# A helical minibinder against a DUF3387 domain

A tyrosine stands at one end of this site on the DUF3387 domain-containing protein, its ring surrounded by side chains from two helices of a 91-residue minibinder. From there, a largely hydrophobic strip runs along the target's helices to a phenylalanine at the other end.

Target sequence: MDENPTNPKYFEKMSILLDELIEQRRQESIDYKEYLEEIARLAEQVSNPVQSSYPKEIDTFGKQALFDNLSQDTGWVKRVHDTVQSRKQDGYLANKMKQKHLKTCLEPLAQEKGLDVEKMFELIIQQAEYRA

Starting binder: HHELDRLFKRLDKLEAEIAKLYKKTMKLHKIILPQMKELAKGKGGKDEAKKHAALQASISKLKVLIAENRKVFAKIDKVEAQIEAVLKALQ

In silico complex, binder last:
Amino acid sequence: MDENPTNPKYFEKMSILLDELIEQRRQESIDYKEYLEEIARLAEQVSNPVQSSYPKEIDTFGKQALFDNLSQDTGWVKRVHDTVQSRKQDGYLANKMKQKHLKTCLEPLAQEKGLDVEKMFELIIQQAEYRA
Amino acid sequence: HHELDRLFKRLDKLEAEIAKLYKKTMKLHKIILPQMKELAKGKGGKDEAKKHAALQASISKLKVLIAENRKVFAKIDKVEAQIEAVLKALQ
């Protein structure tokens, strides 16, 4: 556990998280209320540096939610994240056919962990990172 | 309708407050991001403690702004509920 707030690697992670969140807000892929909640989480991480509880690859709020709630398998979380970001279509949150397409892409990943793809999808769409 | 007009005027004022808070919050993140990047360079020395303290001061300001934003959103939610109740009563 890296609890040293002057650790360069810790601040590199924090800067990546902030930069991603700023970009998501700039692109309007999250609304302002969601942005505030994510920024509040980042502010607490910087104030209370327990960030080393995640592997370095689990470096975004969305990945952390997947890791915490679905599987603590770093490679699998990365593949779920990459699948969502590459397969989600613009406006999919309002379009049930676009949602079905993403769920179809997620089904093999859900099967690897014995997960219900519907519950997996519901967790995913609650994350600001995946609400484009 | 005087009550509905009053509520919409109040909502407009609260939304203007949120817009101002948004600008302040965005300006502050433009300060915080370079502060984090400087600490990520890992040069050490006596300037490192000073840079860390500056970042923590900026984070404290950000927490205050977040609290201000949440207060105004709570007021907006209340006014919107009042508008909804008035509109329902007019039906």
């Amino acid at each position: 556990m890296d609890e040293n707030p002057t650790n360069p690697k810790y601040f590199e992670k924090m800067s990546i998280l902030l930069d991603e969140l700023i970009e998501q807000r700039r692109q309007e892929s999250i609304d302002y209320k969601e942005y505030l909640e994510e920024i509040a989480r980042l502010a607490e991480q910087v104030s209370n540096p327990v960030q080393s509880s995640y592997p370095k690859e689990i470096d975004t709020f969305g990945k952390q939610a997947l890791f915490d709630n679905l599987s603590q398998d770093t490679g699998w979380v990365k593949r779920v994240h990459d699948t969502v970001q590459s397969r989600k279509q613009d406006g999919y949150l309002a379009n049930k056919m676009k949602q079905k397409h993403l769920k179809t892409c997620l089904e093999p990943l859900a099967q690897e962990k014995g997960l219900d793809v519907e519950k997996m999808f519901e967790l995913i769409i609650q994350q600001a990172e995946y609400r484009a | 309708h005087h009550e509905l007009d009053r509520l919409f005027k109040r909502l407009d004022k609260l939304e203007a407050e949120i817009a101002k808070l948004y600008k302040k919050t965005m300006k502050l993140h433009k300060i915080i991001l370079p502060q984090m990047k400087e600490l990520a360079k890992g040069k050490g020395g006596k300037d490192e403690a000073k840079k860390h303290a500056a970042l923590q001061a900026s984070i404290s300001k950000l927490k205050v702004l977040i609290a201000e934003n949440r207060k105004v959103f709570a007021k907006i939610d209340k006014v919107e509920a009042q508008i909804e109740a008035v509109l329902k009563a007019l039906q």

These landmarks are target Tyr32 and Phe11. Between them, binder helix 1 follows target Ile22, Leu18 and Ser15, while helix 2 follows target Leu36, Ile39, Ala43 and Val46. Every replacement is made in the binder, and each mutant is built from and compared with the incumbent, the best design so far. All structures and outcomes here come from computation, with nothing measured at the bench.

## The hydrophobic strip

Ile32→Ala + Ile59→Thr is predicted to destabilize the complex. Binder Ile32 rests against target Leu18, which alanine hardly reaches. Binder Ile59 spans target Ala43 and Val46, whereas threonine keeps only Val46. Binder Met26 and His29 pick up target Ile22 and Ile39, respectively, but this apparently does not repay the lost nonpolar surface.

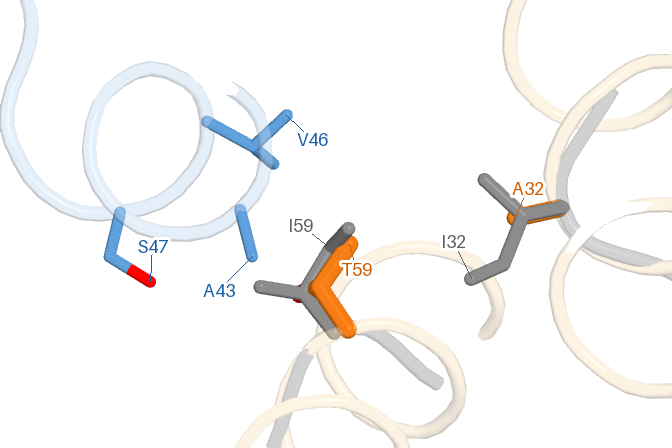
Ile59→Thr + Ile32→Ala near target Ala43, Val46 and Ser47, with the old binder laid onto the new pose, old side chains gray, new ones orange and target residues blue. These views use one predicted model apiece and draw its polar contacts as dashes; the description keeps to bonds found in a majority of the models.

Tyr22→Ile + Leu33→Tyr also destabilizes the modelled complex. In the incumbent, binder Tyr22 lies against target Arg25 and Tyr32, and binder Leu33 against target Ser15, Leu18 and Asp19. The mutant cannot be placed reliably, so I can only suggest that losing one ring leaves a gap, or that adding the other causes crowding.

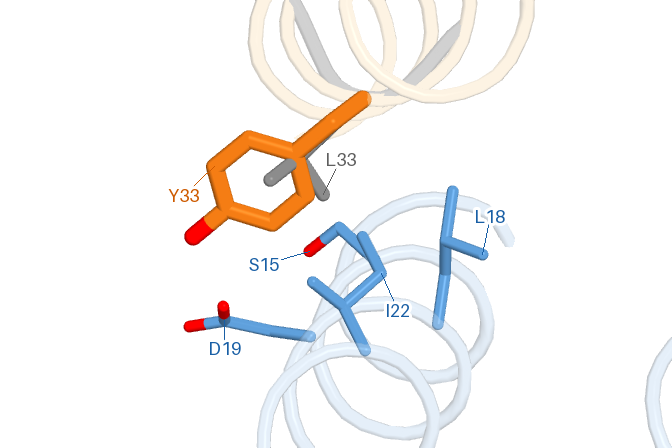
Leu33→Tyr, overlaid on the earlier pose beside target Ser15, Leu18, Asp19 and Ile22.

For Met36→Glu + Lys37→Met, the predicted destabilization is large. Binder Met36 nestles among target Met14, Ser15 and Leu18, while binder Lys37 only grazes that serine. No dependable arrangement emerges for the mutant, but the glutamate is the likelier culprit, since a carboxylate is costly to bury in greasy surroundings.

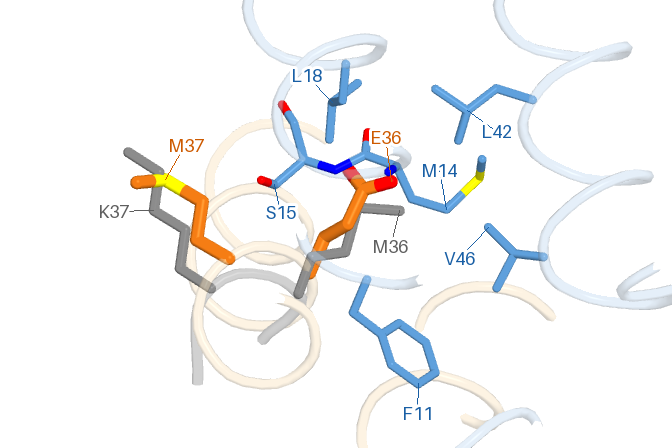
Met36→Glu + Lys37→Met on the earlier pose, with target Phe11, Met14, Ser15 and Leu18.

Leu39→Ala + Ile66→Leu is predicted to destabilize the complex. Binder Leu39 normally covers target Phe11, and binder Ile66 meets target Ile39 and Ala40. Alanine could uncover the ring, and leucine's different branching could spoil the fit on helix 2, but the mutant's placement is too uncertain to tell.

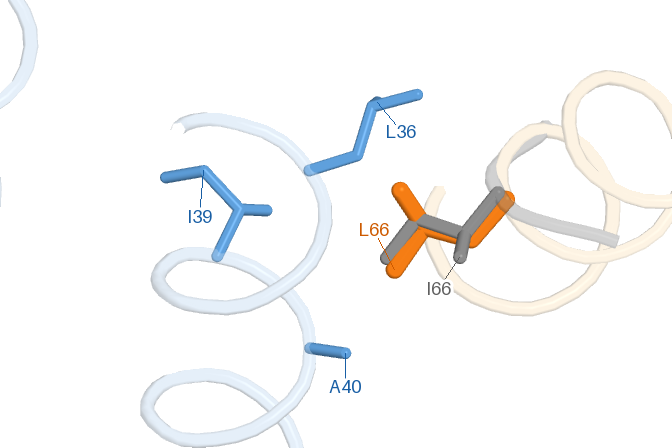
Ile66→Leu opposite target Leu36, Ile39 and Ala40.

Ile59→Trp + Phe73→Asp strongly destabilizes the computed complex. Tryptophan may be too bulky for the spot that binder Ile59 fills against target Ala43 and Val46. Aspartate, meanwhile, removes the ring that lies on target Tyr32, Lys33 and Leu36. With no trustworthy geometry for the mutant, either or both could be responsible.

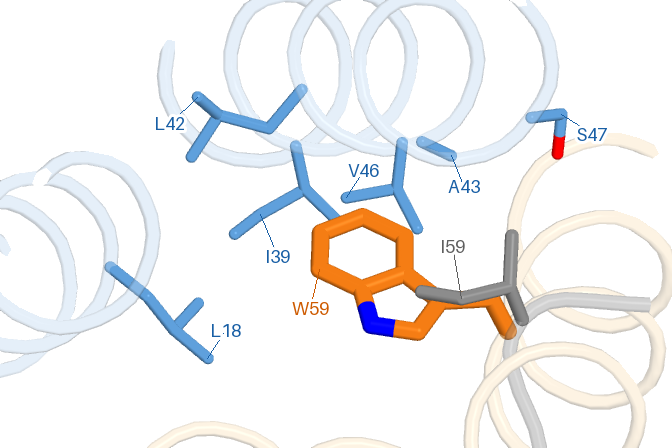
Ile59→Trp among target Leu18, Ile39, Leu42, Ala43 and Val46.

With Ile18→Glu + Leu33→Ala, the complex is again predicted to be destabilized. A charge replaces a nonpolar neighbour of target Tyr32, and a methyl group replaces the leucine that reaches target Ser15, Leu18 and Asp19. Both plausibly thin the hydrophobic face of helix 1, although the new contacts are unresolved.

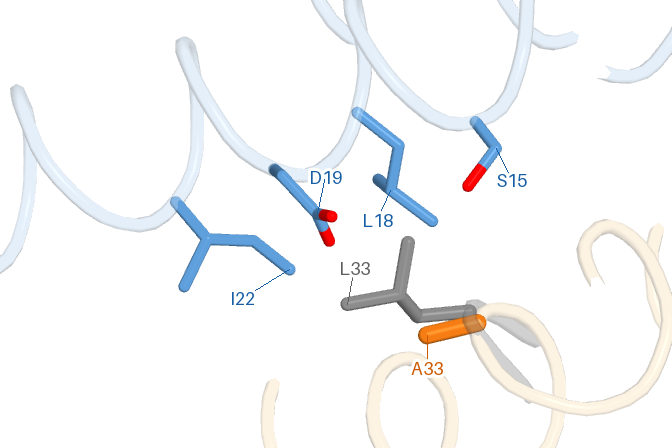
Leu33→Ala facing target Ser15, Leu18, Asp19 and Ile22.

His29→Phe + Met36→His is predicted to destabilize the complex severely. Binder His29 touches target Ile22, and phenylalanine there adds bulk while removing hydrogen-bonding groups. Histidine at binder position 36 offers a polar ring to target Met14 and Leu18. Either mismatch is conceivable, but there is no reliable structure to check, and the starting design remains the incumbent.

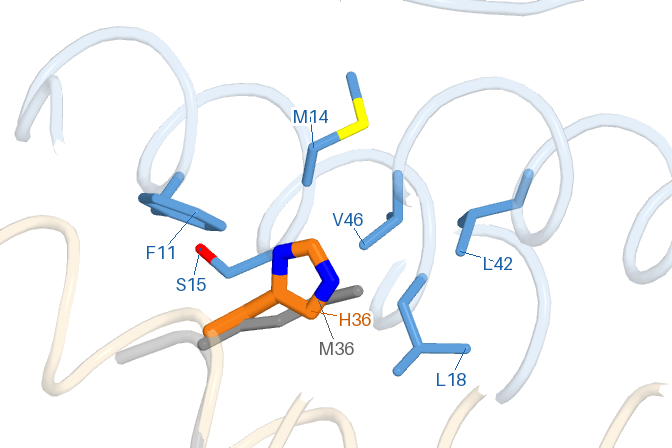
Met36→His superposed on the earlier pose, amid target Phe11, Met14, Leu18 and Leu42.

## The rim and the target's N-terminal loop

Lys37→Arg + Glu48→Tyr is predicted to stabilize the complex. Where the lysine only brushes target Ser15, arginine forms a salt bridge with target Asp19, plausibly helped by its long reach and broad guanidinium group. The tyrosine settles against target Thr6, which the glutamate scarcely meets, and binder His29 gains target Ile39. The credit cannot be divided, and both replacements are carried forward.

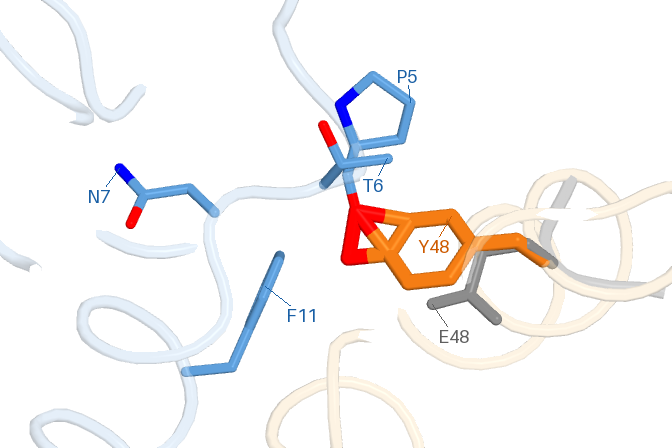
Glu48→Tyr beside target Pro5, Thr6, Asn7 and Phe11, with the old binder laid onto the new pose.

Lys30→Tyr + Leu55→Gly leaves predicted stability about the same. Binder Lys30 has no consistent partner, whereas tyrosine reaches target Ile22; glycine gives up the leucine's contacts with target Phe11 and Val46. Elsewhere, binder His29 trades target Ile39 for target Leu21 and a hydrogen bond to the target's Leu18 backbone, while binder Ile32 and Met36 lose some packing. Gains and losses may cancel, and the incumbent stays.

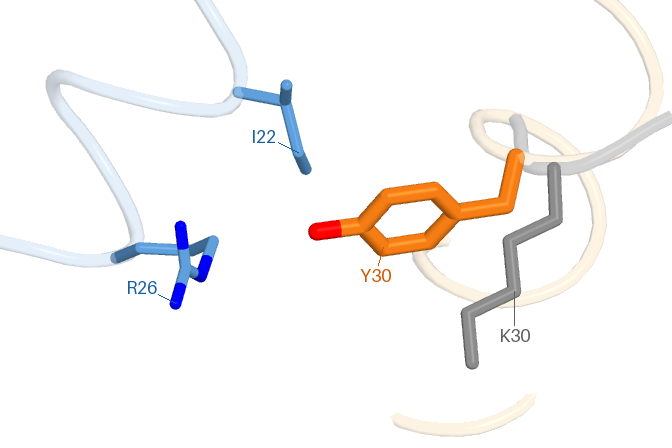
Lys30→Tyr next to target Ile22 and Arg26.

Tyr48→Val + Leu62→Gln stabilizes the modelled complex. Valine keeps the contact with target Thr6 and adds target Pro5, so a compact nonpolar group may suit this loop. Glutamine lies against target Ile39 just as leucine does, and the contacts do not reveal whether it contributes. Both replacements join the incumbent.

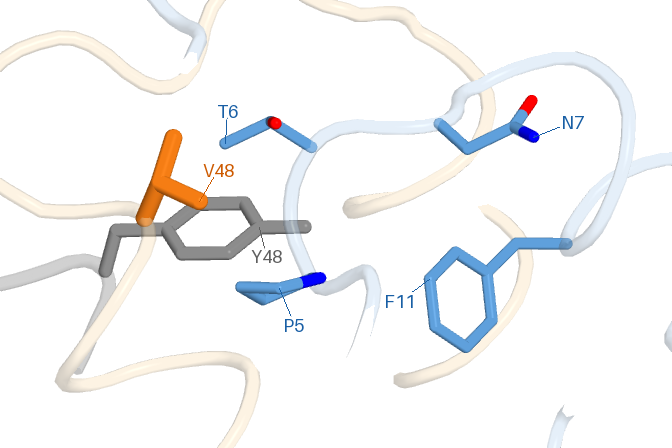
Tyr48→Val alongside target Pro5, Thr6, Asn7 and Phe11.

## The patch at target Ile39 and Ala40

A large destabilization is predicted for Arg37→Phe + Ile66→Lys. Phenylalanine cannot keep the salt bridge to target Asp19, and lysine brings a charge to the position facing target Ile39 and Ala40. The mutant finds no convincing placement, and either change could account for that.

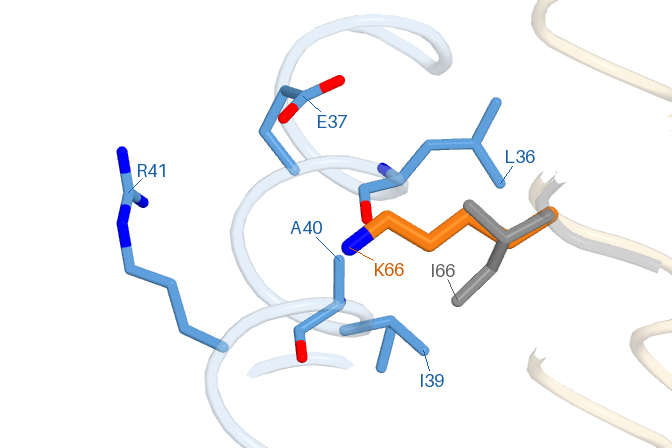
Ile66→Lys on the earlier pose, near target Leu36, Glu37, Ile39, Ala40 and Arg41.

Tyr22→Lys + Ile66→Lys is likewise predicted to destabilize the complex greatly. Binder position 22 exchanges a ring lying on target Arg25 and Tyr32 for a charge that the arginine could repel. The new geometry is again uncertain. Two large losses sharing binder Lys66 suggest that its nonpolar patch disfavors charge, though that replacement is never tested alone.

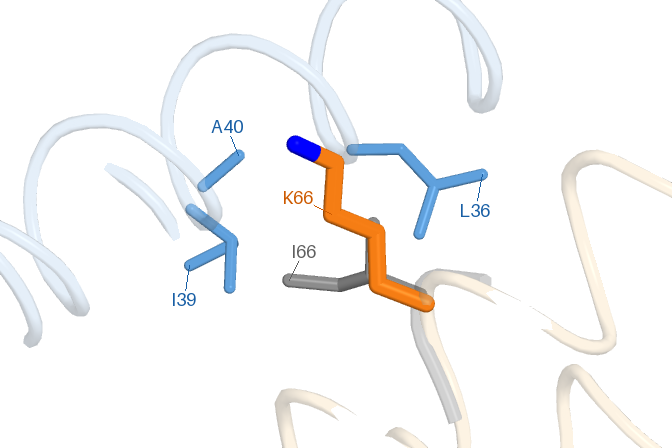
Ile66→Lys overlaid on the earlier pose against target Leu36, Ile39 and Ala40.

## The centre, around target Leu18 and Tyr35

His29→Tyr + Leu55→Ala sharply destabilizes the predicted complex. In the current incumbent, binder His29 sits among target Leu18, Ile22, Tyr35 and Ile39 and hydrogen-bonds to that tyrosine, while binder Leu55 touches target Phe11 and Val46. The mutant's contacts cannot be read with confidence. Because glycine at binder position 55 is tolerated in an earlier pairing, I suspect crowding at position 29.

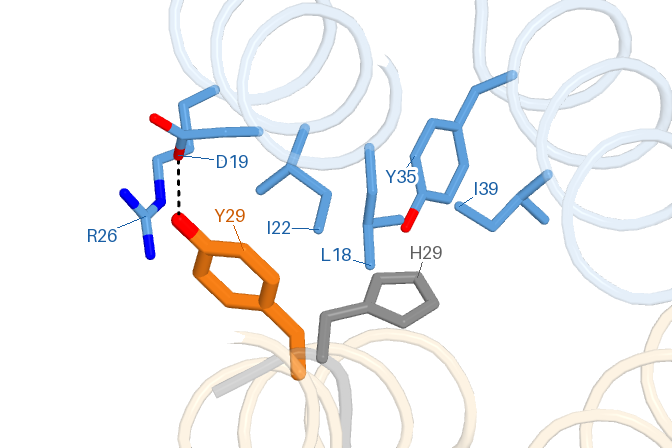
His29→Tyr surrounded by target Leu18, Ile22, Tyr35 and Ile39.

His29→Asp + Met36→Phe is predicted to stabilize the complex. Aspartate keeps the histidine's neighbours and its hydrogen bond to target Tyr35. Phenylalanine retains target Met14, Ser15 and Leu18 and extends to target Phe11, Leu42 and Val46, apparently filling a hydrophobic pocket more completely than methionine.

Binder Tyr22 also gains a hydrogen bond to target Arg25, while helix 2 gives up some contact with target Phe11 and Val46. The filled pocket is an attractive explanation, but the replacements arrive together, and both pass into the incumbent.

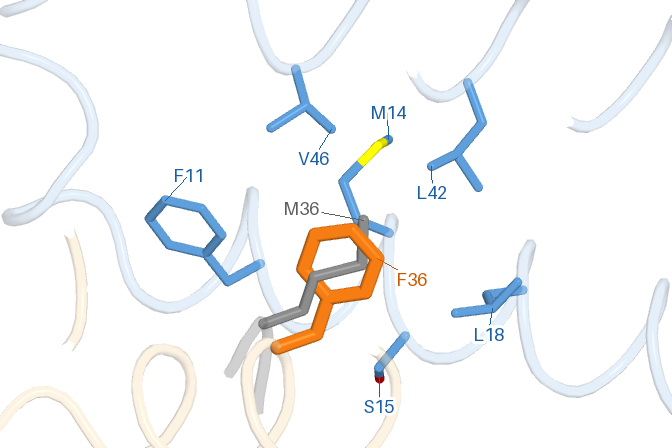
Met36→Phe among target Phe11, Met14, Ser15, Leu18, Leu42 and Val46.

## Around target Tyr32

The prediction for Tyr22→His + Ile32→Asn is a destabilized complex. Histidine still lies against target Arg25 and Tyr32 but lacks the hydrogen bond to the arginine, and binder Thr25 loses its packing against target Tyr32. Asparagine hardly reaches target Leu18, echoing the earlier alanine and suggesting that binder position 32 benefits from a substantial nonpolar side chain.

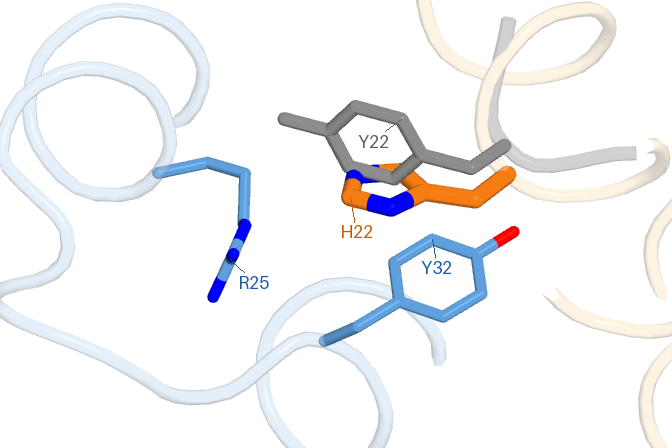
Tyr22→His beside target Arg25 and Tyr32.

Leu21→Tyr + Ile66→Val is essentially neutral in the prediction. Binder position 21 only skims target Tyr32 with either side chain. Valine meets target Leu36 in place of Ile39 and Ala40, perhaps exchanging one hydrophobic contact surface for a comparable one. Neither replacement is kept.

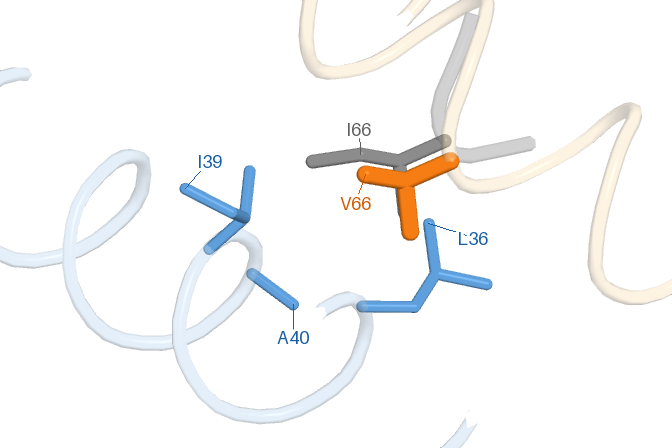
Ile66→Val facing target Leu36, Ile39 and Ala40.

## The niche beside target Tyr35

Asp29→Ile + Ala40→Ile is predicted to destabilize the complex strongly. Isoleucine cannot reproduce the aspartate's hydrogen bond to target Tyr35, and binder Ala40 already touches target Phe11 and Glu12, possibly leaving little room for more bulk. Both readings are tentative, since the mutant has no well-defined position on the target.

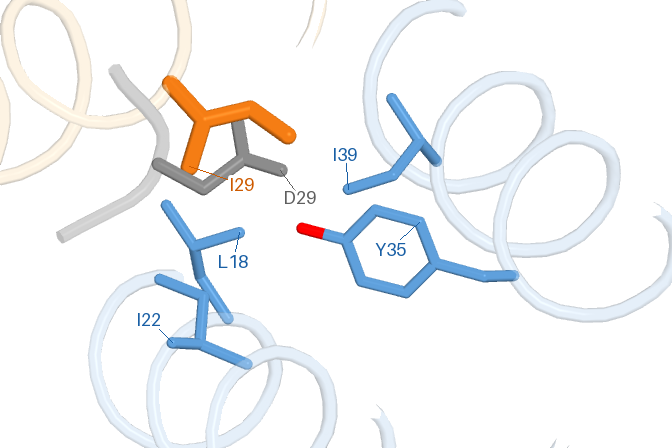
Asp29→Ile amid target Leu18, Ile22, Tyr35 and Ile39.

Asp29→Met + Arg70→Asn also brings a large computed destabilization. It removes the carboxylate that bonds to target Tyr35 and the positive charge that pairs with target Glu37. No reliable placement results, so the cost of these polar losses cannot be separated from that of methionine's greater length.

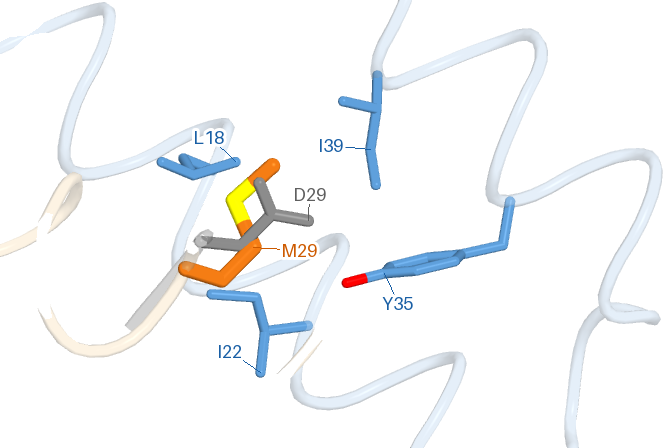
Asp29→Met with target Leu18, Ile22, Tyr35 and Ile39.

Leu21→Met + Asp29→Ala destabilizes the modelled complex. Methionine, like leucine, only grazes target Tyr32. Alanine keeps target Ile22 but loses target Leu18, Tyr35 and Ile39, along with the hydrogen bond. Other contacts lapse too, including the bond from binder Tyr22 to target Arg25. Since binder position 21 is peripheral, losing the aspartate is the more likely cause.

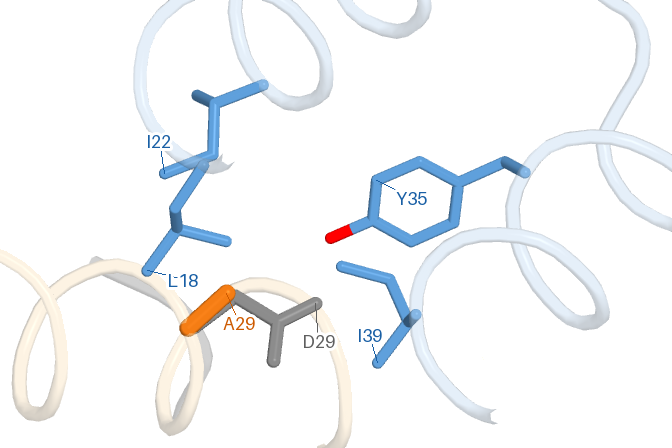
Asp29→Ala opposite target Leu18, Ile22, Tyr35 and Ile39.

## The whole interface

The best design carries His29→Asp + Met36→Phe + Lys37→Arg + Glu48→Val + Leu62→Gln. Its interface is modelled with confidence, and its complex is predicted to be far more stable than the starting one.

Final binder: HHELDRLFKRLDKLEAEIAKLYKKTMKLDKIILPQFRELAKGKGGKDVAKKHAALQASISKQKVLIAENRKVFAKIDKVEAQIEAVLKALQ

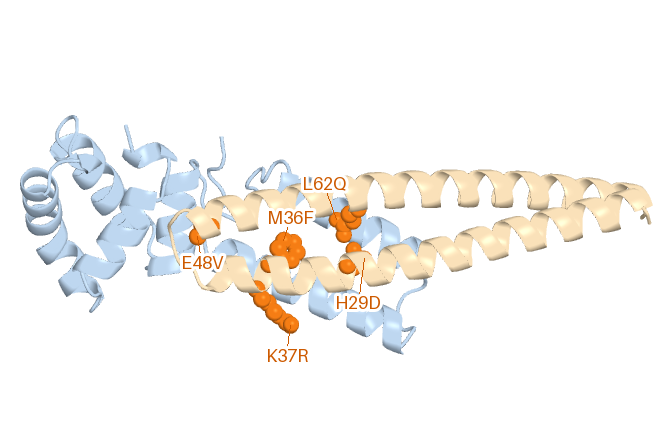
The final complex, with the target pale blue, the binder pale orange and side chains that differ from the start as orange spheres.

The predictions favor a hydrophobic binder face with a few well-placed polar groups, although paired replacements make each positional preference an inference. At the centre of binder helix 1, they favor phenylalanine at 36 for the pocket around target Met14 and Leu18, and a compact hydrogen-bonding residue at 29, aspartate or histidine, for target Tyr35. Around these, binder Ile32 and Leu33 cover target Leu18, binder Leu39 and Ala40 meet target Phe11, and binder Tyr22 offers both a ring and a hydrogen bond to target Arg25.

On binder helix 2, the favored side chains are branched and nonpolar: isoleucine at 59, isoleucine or valine at 66, and valine at 48 by the target's loop. Binder Asn69 and Phe73 flank target Tyr32. Along the edges, binder Arg37, Lys63, Arg70 and Asp77 pair with target Asp19, Glu44, Glu37 and Lys33, respectively, though the binder's Lys63, Asn69 and Asp77 are never varied.

In the binder, the predictions argue against glutamate or histidine at 36, lysine at 66, and bulky hydrophobic or aromatic replacements at 29. They also discourage trimming position 29 to alanine, replacing Tyr22, or markedly changing the size or polarity of the aliphatic residues at 32, 33 and 59.